# Nanobody design against a papain-family protein of *Blepharisma stoltei*

The target was the peptidase C1A papain C-terminal domain-containing protein of *Blepharisma stoltei*.

Target sequence, possibly a single domain: MRYYKAASFYTLSKPASIQAEVLQNGPIEVSFQVYQDFYAYKSGVYKHTTGKLVSRHSAKIIGWGAQGETNYWIVANSWGDTWGMNGYFWIAFGDYGINNTGVAGLPAV

Starting nanobody, numbered sequentially along the chain: QVQLQESGGGLVQAGSSLRLACAATGSTSNINLMGWYRQAPGKQRGMVAIIFSSGGTLYADSVKGRFTISRDNAKNTVYLQMNSLKPEDTATYYCHALASPNPSSPNELKLYWGQGTQVTVSS

Computed backbone of the complex, before any changes:
């Protein structure tokens, strides 16, 4: 794992590595597969149940938690604070490509 | 920038209560949320509770119904009331805040952490 002050992309695949990166360097931009039903997400751990794959979307992992045996990321979306949980959502580790999309968009100086 | 100072940890018996406090100082006007994470020995740090600037709250399943997060805006202080404590709650508890500290770059999010306060729950 490595990064630069300029905008850069590198891959973190293990949840512990992502967690360490967030603790050390703050929020991480990630991308994941977005389905039509994601636009109507309200709360809880997101699961695709209806609608077609729309595109990939970028968002920032800011933390994590657990619900039962499911570990999830806490992710800041950019669609306003009335969407989801005050503008945030939960997504299980590895769902919809999130763990394997790398860490994109570190701030440029 | 935001500085976070935790207090209120200690050693207690199972079934007891504790109240943690986290005072925020510095550039506190642009805090999006504050909350508590905890880390037990050999475990990863994990979310316990979050309070948004709007007043909404979120809790880890393992603490729902026992812990309550609240905020005193006059003191810029967030509290975690921990009731019915269990040995499994033993951990270092860290206050955290997510903020947009630069008004010229509102999408630039920064995380801030306190130093941690130890909670030990004996059986």
């Amino acid at each position: 794992m490595r990064y630069y002050k300029a905008a850069s992309f590198y891959t973190l695949s293990k949840p512990a590595s992502i967690q360490a990166e967030v603790l050390q360097n703050g929020p991480i931009e990630v991308s994941f597969q977005v389905y039509q039903d994601f636009y109507a997400y309200k709360s809880g751990v997101y699961k695709h149940t209806t609608g077609k794959l729309v595109s990939r979307h970028s968002a920032k992992i800011i933390g994590w938690g657990a619900q039962g045996e499911t570990n999830y990321w806490i992710v800041a979306n950019s669609w306003g604070d009335t969407w989801g949980m005050n503008g945030y959502f939960w997504i299980a580790f590895g769902d919809y490509g999130i763990n394997n999309t790398g860490v994109a968009g570190l701030p440029a100086v | 920038q935001v500085q976070l100072q935790e207090s209120g940890g200690g050693l207690v018996q199972a079934g007891s209560s504790l109240r943690l406090a986290c005072a925020a100082t510095g550039s506190t006007s642009n805090i999006n949320l504050m909350g508590w994470y905890r880390q037990a020995p050999g475990k990863q740090r994990g979310m316990v509770a979050i309070i948004f600037s709007s007043g909404g709250t979120l809790y880890a399943d393992s603490v729902k119904g026992r812990f309550t997060i609240s905020r005193d805006n006059a003191k810029n202080t967030v509290y975690l009331q921990m009731n019915s404590l269990k040995p499994e709650d033993t951990a270092t508890y860290y206050c955290h805040a997510l903020a947009s500290p630069n008004p010229s770059s509102p999408n630039e999010l920064k995380l801030y952490w306190g130093q941690g306060t130890q909670v030990t729950v004996s059986s």

All structures and binding outcomes described here were computed, and none was measured.

## CDR1 and CDR3 near the target's Tyr88 and Ile62

Round 1 put aspartate in place of the binder's Asn32 (CDR1), which grazed the target's Tyr88, and glycine in place of Ser104 (CDR3), which had no lasting contact. The calculation disfavored the pair, and the starting design remained the reference. Contacts at both positions were unchanged, leaving the loss unexplained.

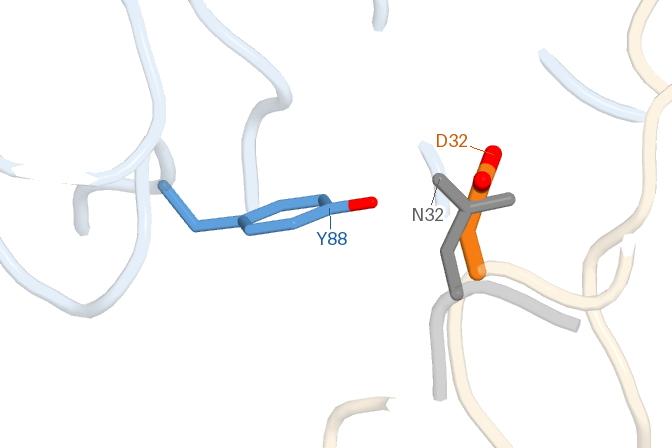
Aspartate in place of Asn32 beside the target's Tyr88, with the old side chain gray, the new one orange and target residues blue. Throughout, dashed lines are the polar contacts of just the one model drawn; a bond that most other predictions lack is treated as absent in the text.

Round 2 placed valine at CDR3's Leu98, which lay against the target's Ile62 and Tyr88, and aspartate at Asn107, which brushed the target's Lys60. The variant outperformed in silico and became the reference. Val98 retained only Ile62, Asp107 formed a backbone hydrogen bond to Lys60, and the binder's Met47 reached the target's Trp90. A negative charge near the lysine may have helped, as may the smaller side chain at 98.

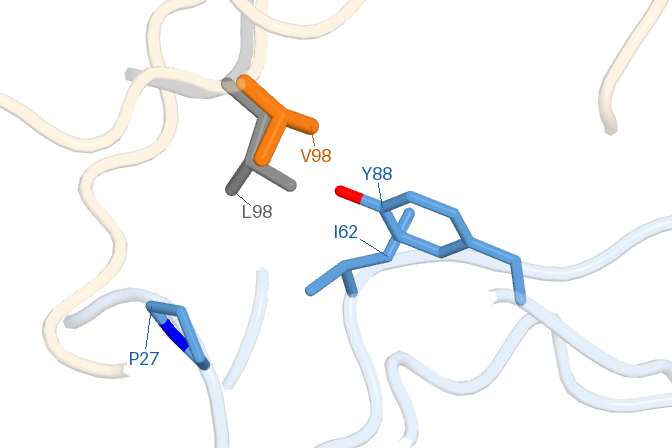
Valine in place of Leu98, with the target's Pro27, Ile62 and Tyr88.

Round 3 introduced isoleucine in place of both Leu33, a CDR1 residue resting on the target's Tyr88, and Asp107, which bonded to its Lys60. The modelled interaction became much weaker. Both contacts survived, but the binder's Met47 and Val98 lost the target's Trp90 and Ile62, respectively. Removal of the charge or a small shift in seating could have been responsible.

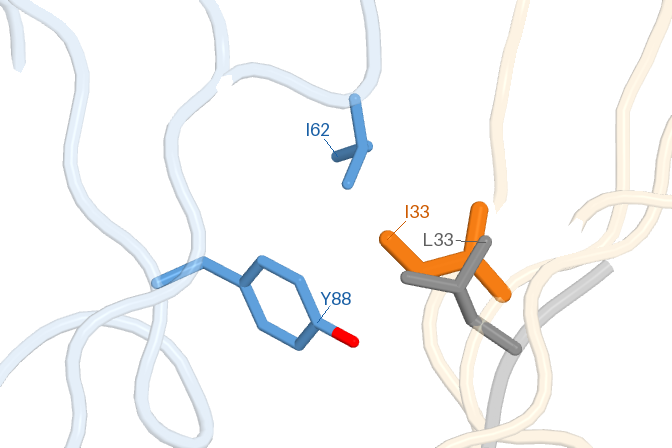
Isoleucine in place of Leu33, with the target's Ile62 and Tyr88.

Round 4 again put aspartate in place of Asn32, at the edge of the target's Tyr88, now with valine in place of CDR3's Leu111, which covered the target's Gly26, Pro27 and Ile62. This was predicted to diminish binding greatly. Asp32 packed and hydrogen-bonded against Tyr88, but Val111 fell short of Ile62, and the binder's Tyr37 and Met47 lost the target's Gly63 and Trp90. Aspartate at 32 had now accompanied two losses, so the added charge was a plausible contributor.

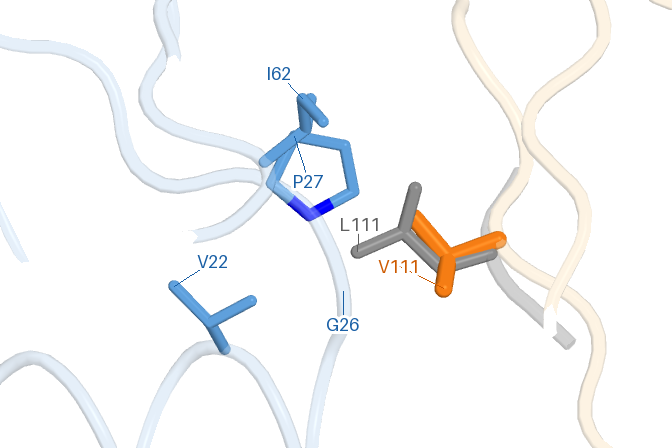
Valine in place of Leu111, with the target's Val22, Gly26, Pro27 and Ile62.

## CDR2 and its neighbors at the target's Met85–Trp90 segment

Round 5 made two CDR2 replacements: tyrosine in place of Phe52, which sat against the target's Asn86 and Tyr88, and tryptophan in place of Tyr59, which skimmed its Trp90. The variant underperformed badly in silico. No reliable binding arrangement emerged, so new contacts could not be assigned. Either enlarged side chain might have crowded the interface.

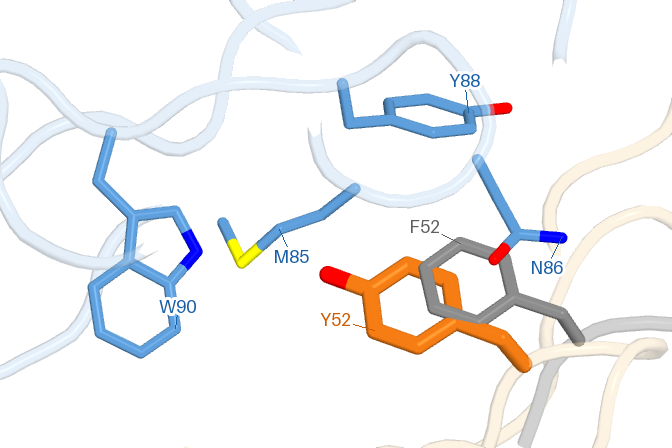
Tyrosine in place of Phe52, with the target's Met85, Asn86, Tyr88 and Trp90.

Round 6 put alanine in place of CDR2's Thr57, which had no stable contact, and lysine in place of Leu58, which leaned on the target's Met85. The calculation favored the pair, making it the reference. Ala57 stayed clear, while Lys58 lay against both Met85 and the target's Trp90. The binder's Phe52 also reached Met85, and its Asp61 bonded to the backbone of the target's Gly68, although its Tyr37 left the target's Gly63. Lysine's long, positively tipped chain may have suited the tryptophan ring, but its effect was not isolated.

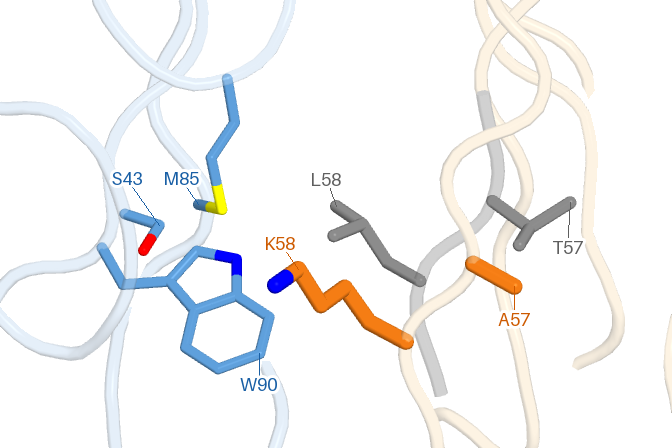
Lysine in place of Leu58 and alanine in place of Thr57, with the target's Ser43, Met85 and Trp90.

Round 7 tested alanine in place of Leu33, a partner of the target's Tyr88, and tryptophan in place of Phe52, which spanned the target's Met85, Asn86 and Tyr88. Predicted binding fell sharply, and the complex could not be modelled with confidence. Shrinking one neighbor of Tyr88 while enlarging another may have spoiled the fit around its ring.

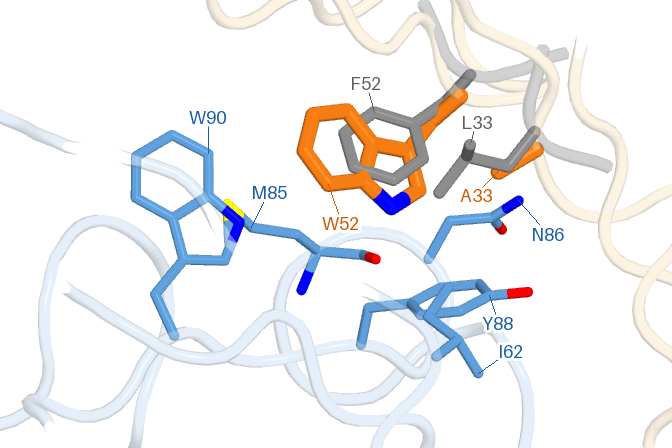
Tryptophan in place of Phe52 and alanine in place of Leu33, with the target's Ile62, Met85, Asn86, Tyr88 and Trp90.

In round 8, aspartate took the place of CDR2's Ser54, hydrogen-bonded to the target's Asn86, and methionine that of Ser104, which now grazed the target's Ser78, Trp79 and Gly80. The calculation strongly disfavored the result. Asp54 preserved the bond, whereas Met104 made no lasting contact. These modest changes did not account for so large a loss, though a charge at 54 may have been costly to shield from water.

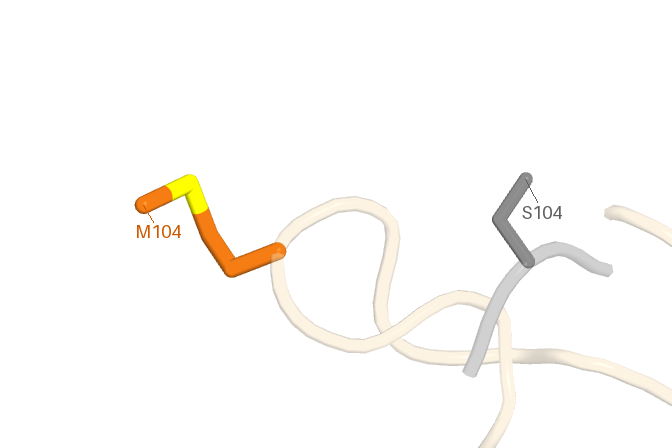
Methionine in place of Ser104, with the old binder laid onto the new pose and no target residue near enough to draw.

Round 9 used serine in place of Asn32, by then both packed and hydrogen-bonded against the target's Tyr88, and leucine in place of CDR2's Ser53, which had no steady partner. The modelled interaction weakened considerably. Ser32 kept the bond but not the packing, and Leu53 found no partner. Since aspartate had also fared poorly at 32, both the size and neutrality of asparagine may have mattered.

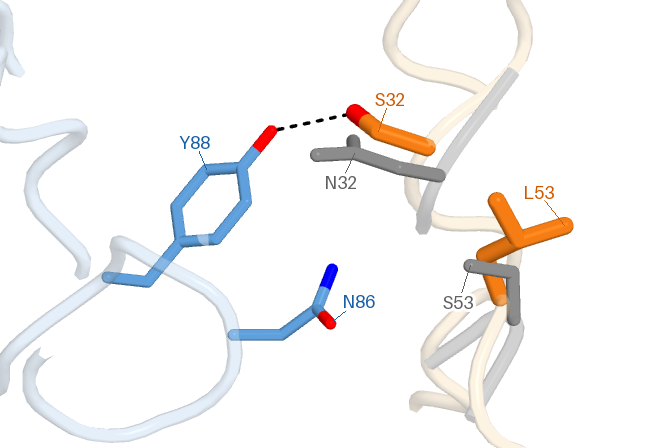
Serine in place of Asn32 and leucine in place of Ser53, with the target's Asn86 and Tyr88.

Round 10 put leucine in place of Phe52, over the target's Met85, Asn86 and Tyr88, and alanine in place of CDR3's Leu109, which met the target's Pro27, Ile62 and Ala76. The variant underperformed by a wide margin in silico. Leu52 lost Tyr88, and Ala109 only brushed Pro27. The binder's Ser53 and Ser100 gained hydrogen bonds to the target's Asn86 and Tyr88, and its Pro106 reached Ala76, but these apparently could not offset the lost hydrophobic packing.

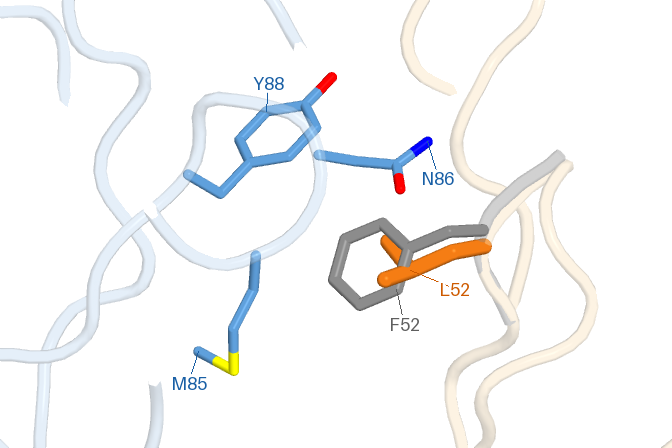
Leucine in place of Phe52, with the target's Met85, Asn86 and Tyr88.

## CDR3 along the target's Pro27, Lys60 and Gly80

Round 11 combined glycine in place of Ser104, lightly touching the target's Ser78–Gly80 loop, with phenylalanine in place of Leu111, on the target's Gly26, Pro27 and Ile62. The pair was predicted to diminish binding markedly. Gly104 bonded backbone to backbone with Ser78, and Phe111 added the target's Val22, but the binder's Val98 lost Ile62. The ring may have displaced its neighbor, or glycine, also present in the round 1 loss, may have loosened the loop.

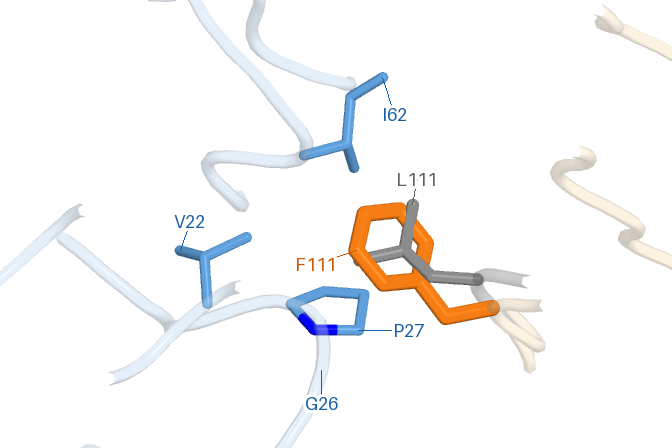
Phenylalanine in place of Leu111, with the target's Val22, Gly26, Pro27 and Ile62.

Round 12 placed aspartate at Lys58, which lay on the target's Met85 and Trp90, and isoleucine at CDR3's Pro106, which skimmed the target's Lys60 and Ser78. Predicted binding was essentially unchanged, and the reference stood. Asp58 retained only Trp90. Ile106 packed against the target's Ala59, Lys60 and Ser78 and formed a backbone hydrogen bond to Lys60, which the binder's Leu109 also reached. A gain at 106 may have balanced a loss at 58.

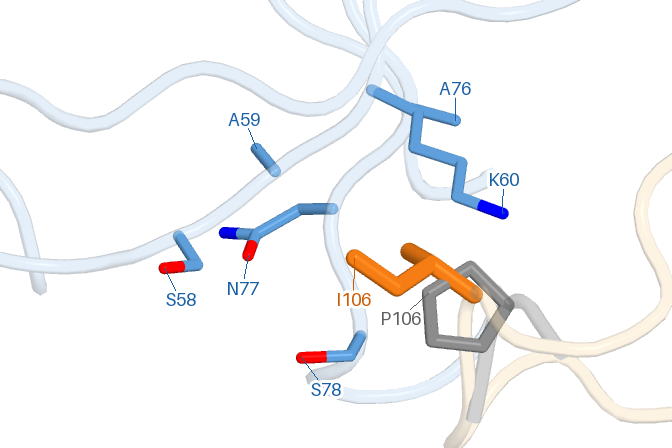
Isoleucine in place of Pro106, with the target's Ser58–Lys60 and Ala76–Ser78.

Round 13 put lysine in place of CDR3's Pro103, which rested on the target's Gly80 and Asp81 and bonded to the Gly80 backbone, and serine in place of Leu111, on the target's Gly26, Pro27 and Ile62. The variant performed about as well as the reference in silico and was not kept. Lys103 merely grazed Asp81, and Ser111 held only Pro27. The binder's His96 and Leu109 gained the target's Ile62 and Lys60, respectively, perhaps compensating. Shortening residue 111 alone therefore seemed an unlikely explanation for round 4.

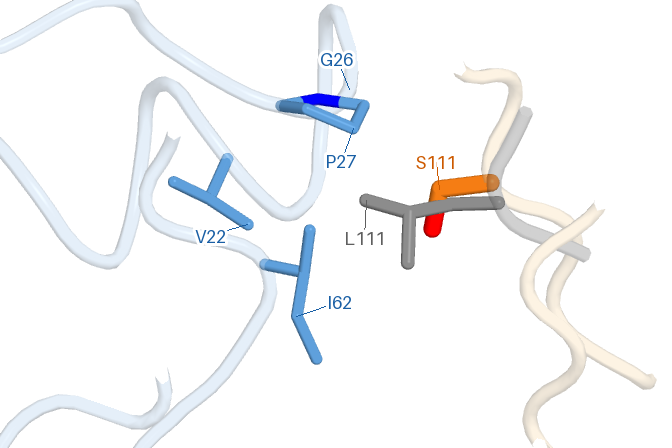
Serine in place of Leu111, with the target's Val22, Gly26, Pro27 and Ile62.

Round 14 paired serine in place of CDR2's Gly56, which had no persistent contact, with isoleucine in place of Pro106, at the fringe of the target's Lys60 and Ser78. This was predicted to boost binding and became the reference. Ser56 brushed the target's Asn86, while Ile106 packed against the target's Glu29, Ala59 and Lys60 and again made the backbone bond to Lys60. The binder's Leu109 reached Lys60, and its His96 bonded to the backbone of the target's Ile62. Unlike proline, isoleucine has a backbone NH to donate, which may have helped, although Ser56 could share the credit.

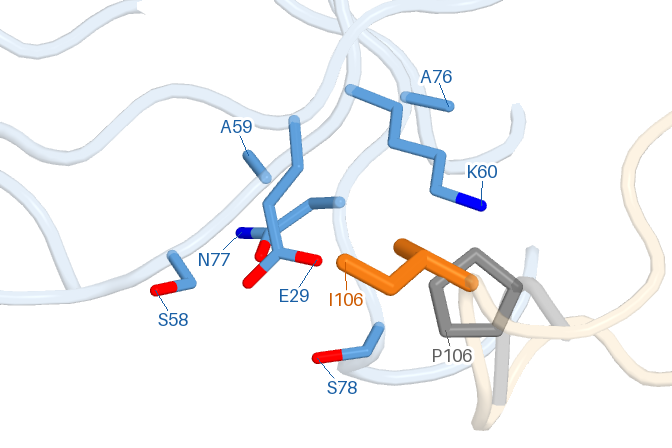
Isoleucine in place of Pro106, with the target's Glu29, Ser58–Lys60 and Ala76–Ser78.

## Position 33 and the CDR3 loop

Round 15 put arginine in place of Leu33, against the target's Tyr88, and threonine in place of Asp107, now only in slight contact with the target's Lys60. The calculation heavily disfavored the variant and yielded no dependable pose. A long, charged side chain probably suited the hydrophobic surroundings of position 33 poorly, though Asp107 had also been removed in the round 3 loss.

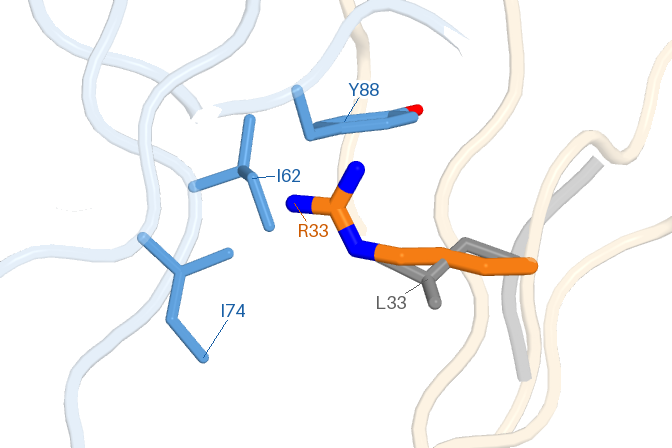
Arginine in place of Leu33, with the variant laid onto the earlier design's pose beside the target's Ile62, Ile74 and Tyr88.

Round 16 introduced isoleucine in place of Leu33, on the target's Tyr88, and arginine in place of Ser104, which grazed the target's Ser78 and Gly80. The modelled interaction was about as strong as before, and the reference was retained. Ile33 kept Tyr88 and Arg104 settled against Gly80, while the binder's His96 lost its bond to the target's Ile62. Isoleucine thus appeared tolerable at 33, pointing toward the replacement of Asp107 as the likelier liability in round 3.

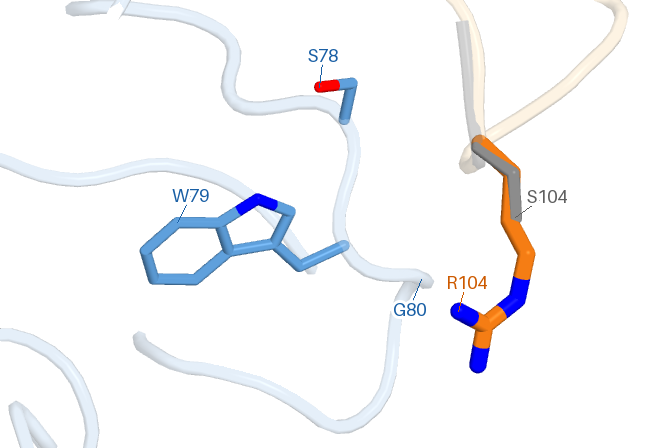
Arginine in place of Ser104, with the target's Ser78, Trp79 and Gly80.

## The interface as a whole

The best design came from round 14 and carried Ser56, Ala57, Lys58, Val98, Ile106 and Asp107. It far outperformed the starting nanobody in silico, and its interface was predicted with confidence.

Final sequence: QVQLQESGGGLVQAGSSLRLACAATGSTSNINLMGWYRQAPGKQRGMVAIIFSSGSAKYADSVKGRFTISRDNAKNTVYLQMNSLKPEDTATYYCHAVASPNPSSIDELKLYWGQGTQVTVSS

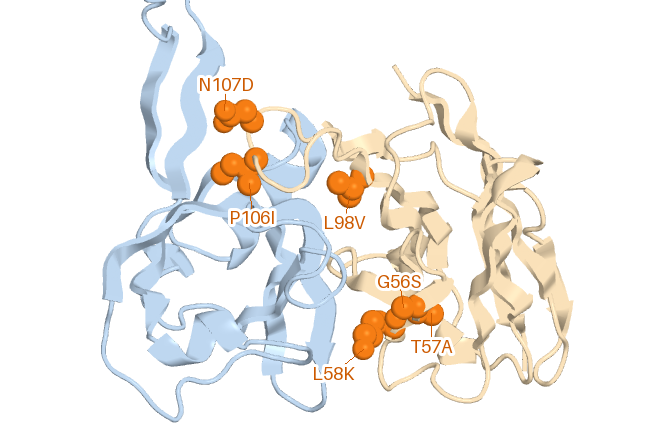
The final complex, with the target pale blue, the binder pale orange and side chains that differ from the start as orange spheres.

Because replacements always came in pairs, preferences at single positions remained inferences. Around the target's Tyr88 and Asn86, the predictions favored a binder with phenylalanine at 52, leucine or isoleucine at 33, asparagine at 32 and serine at 54. Along the target's Lys60 and Ile62, they favored valine at 98, isoleucine at 106, aspartate at 107 and leucine at 109, with lysine at 58 over the target's Trp90. The binder's Leu111 covered the target's Pro27, although serine was tolerated there alongside Lys103. The framework residues Tyr37, Gln44, Arg45, Asp61 and Trp113 engaged the target's Gln19, Leu23, Trp64 and Gly68, but were never varied.

The calculations argued against replacing the binder's Phe52, Asn32 or Asp107, and against alanine or arginine at 33, alanine at 109, valine or phenylalanine at 111, and glycine or methionine at 104. They tended to favor close packing around the target's Tyr88 and Ile62, and extra hydrogen bonds alone did not ensure better predicted binding.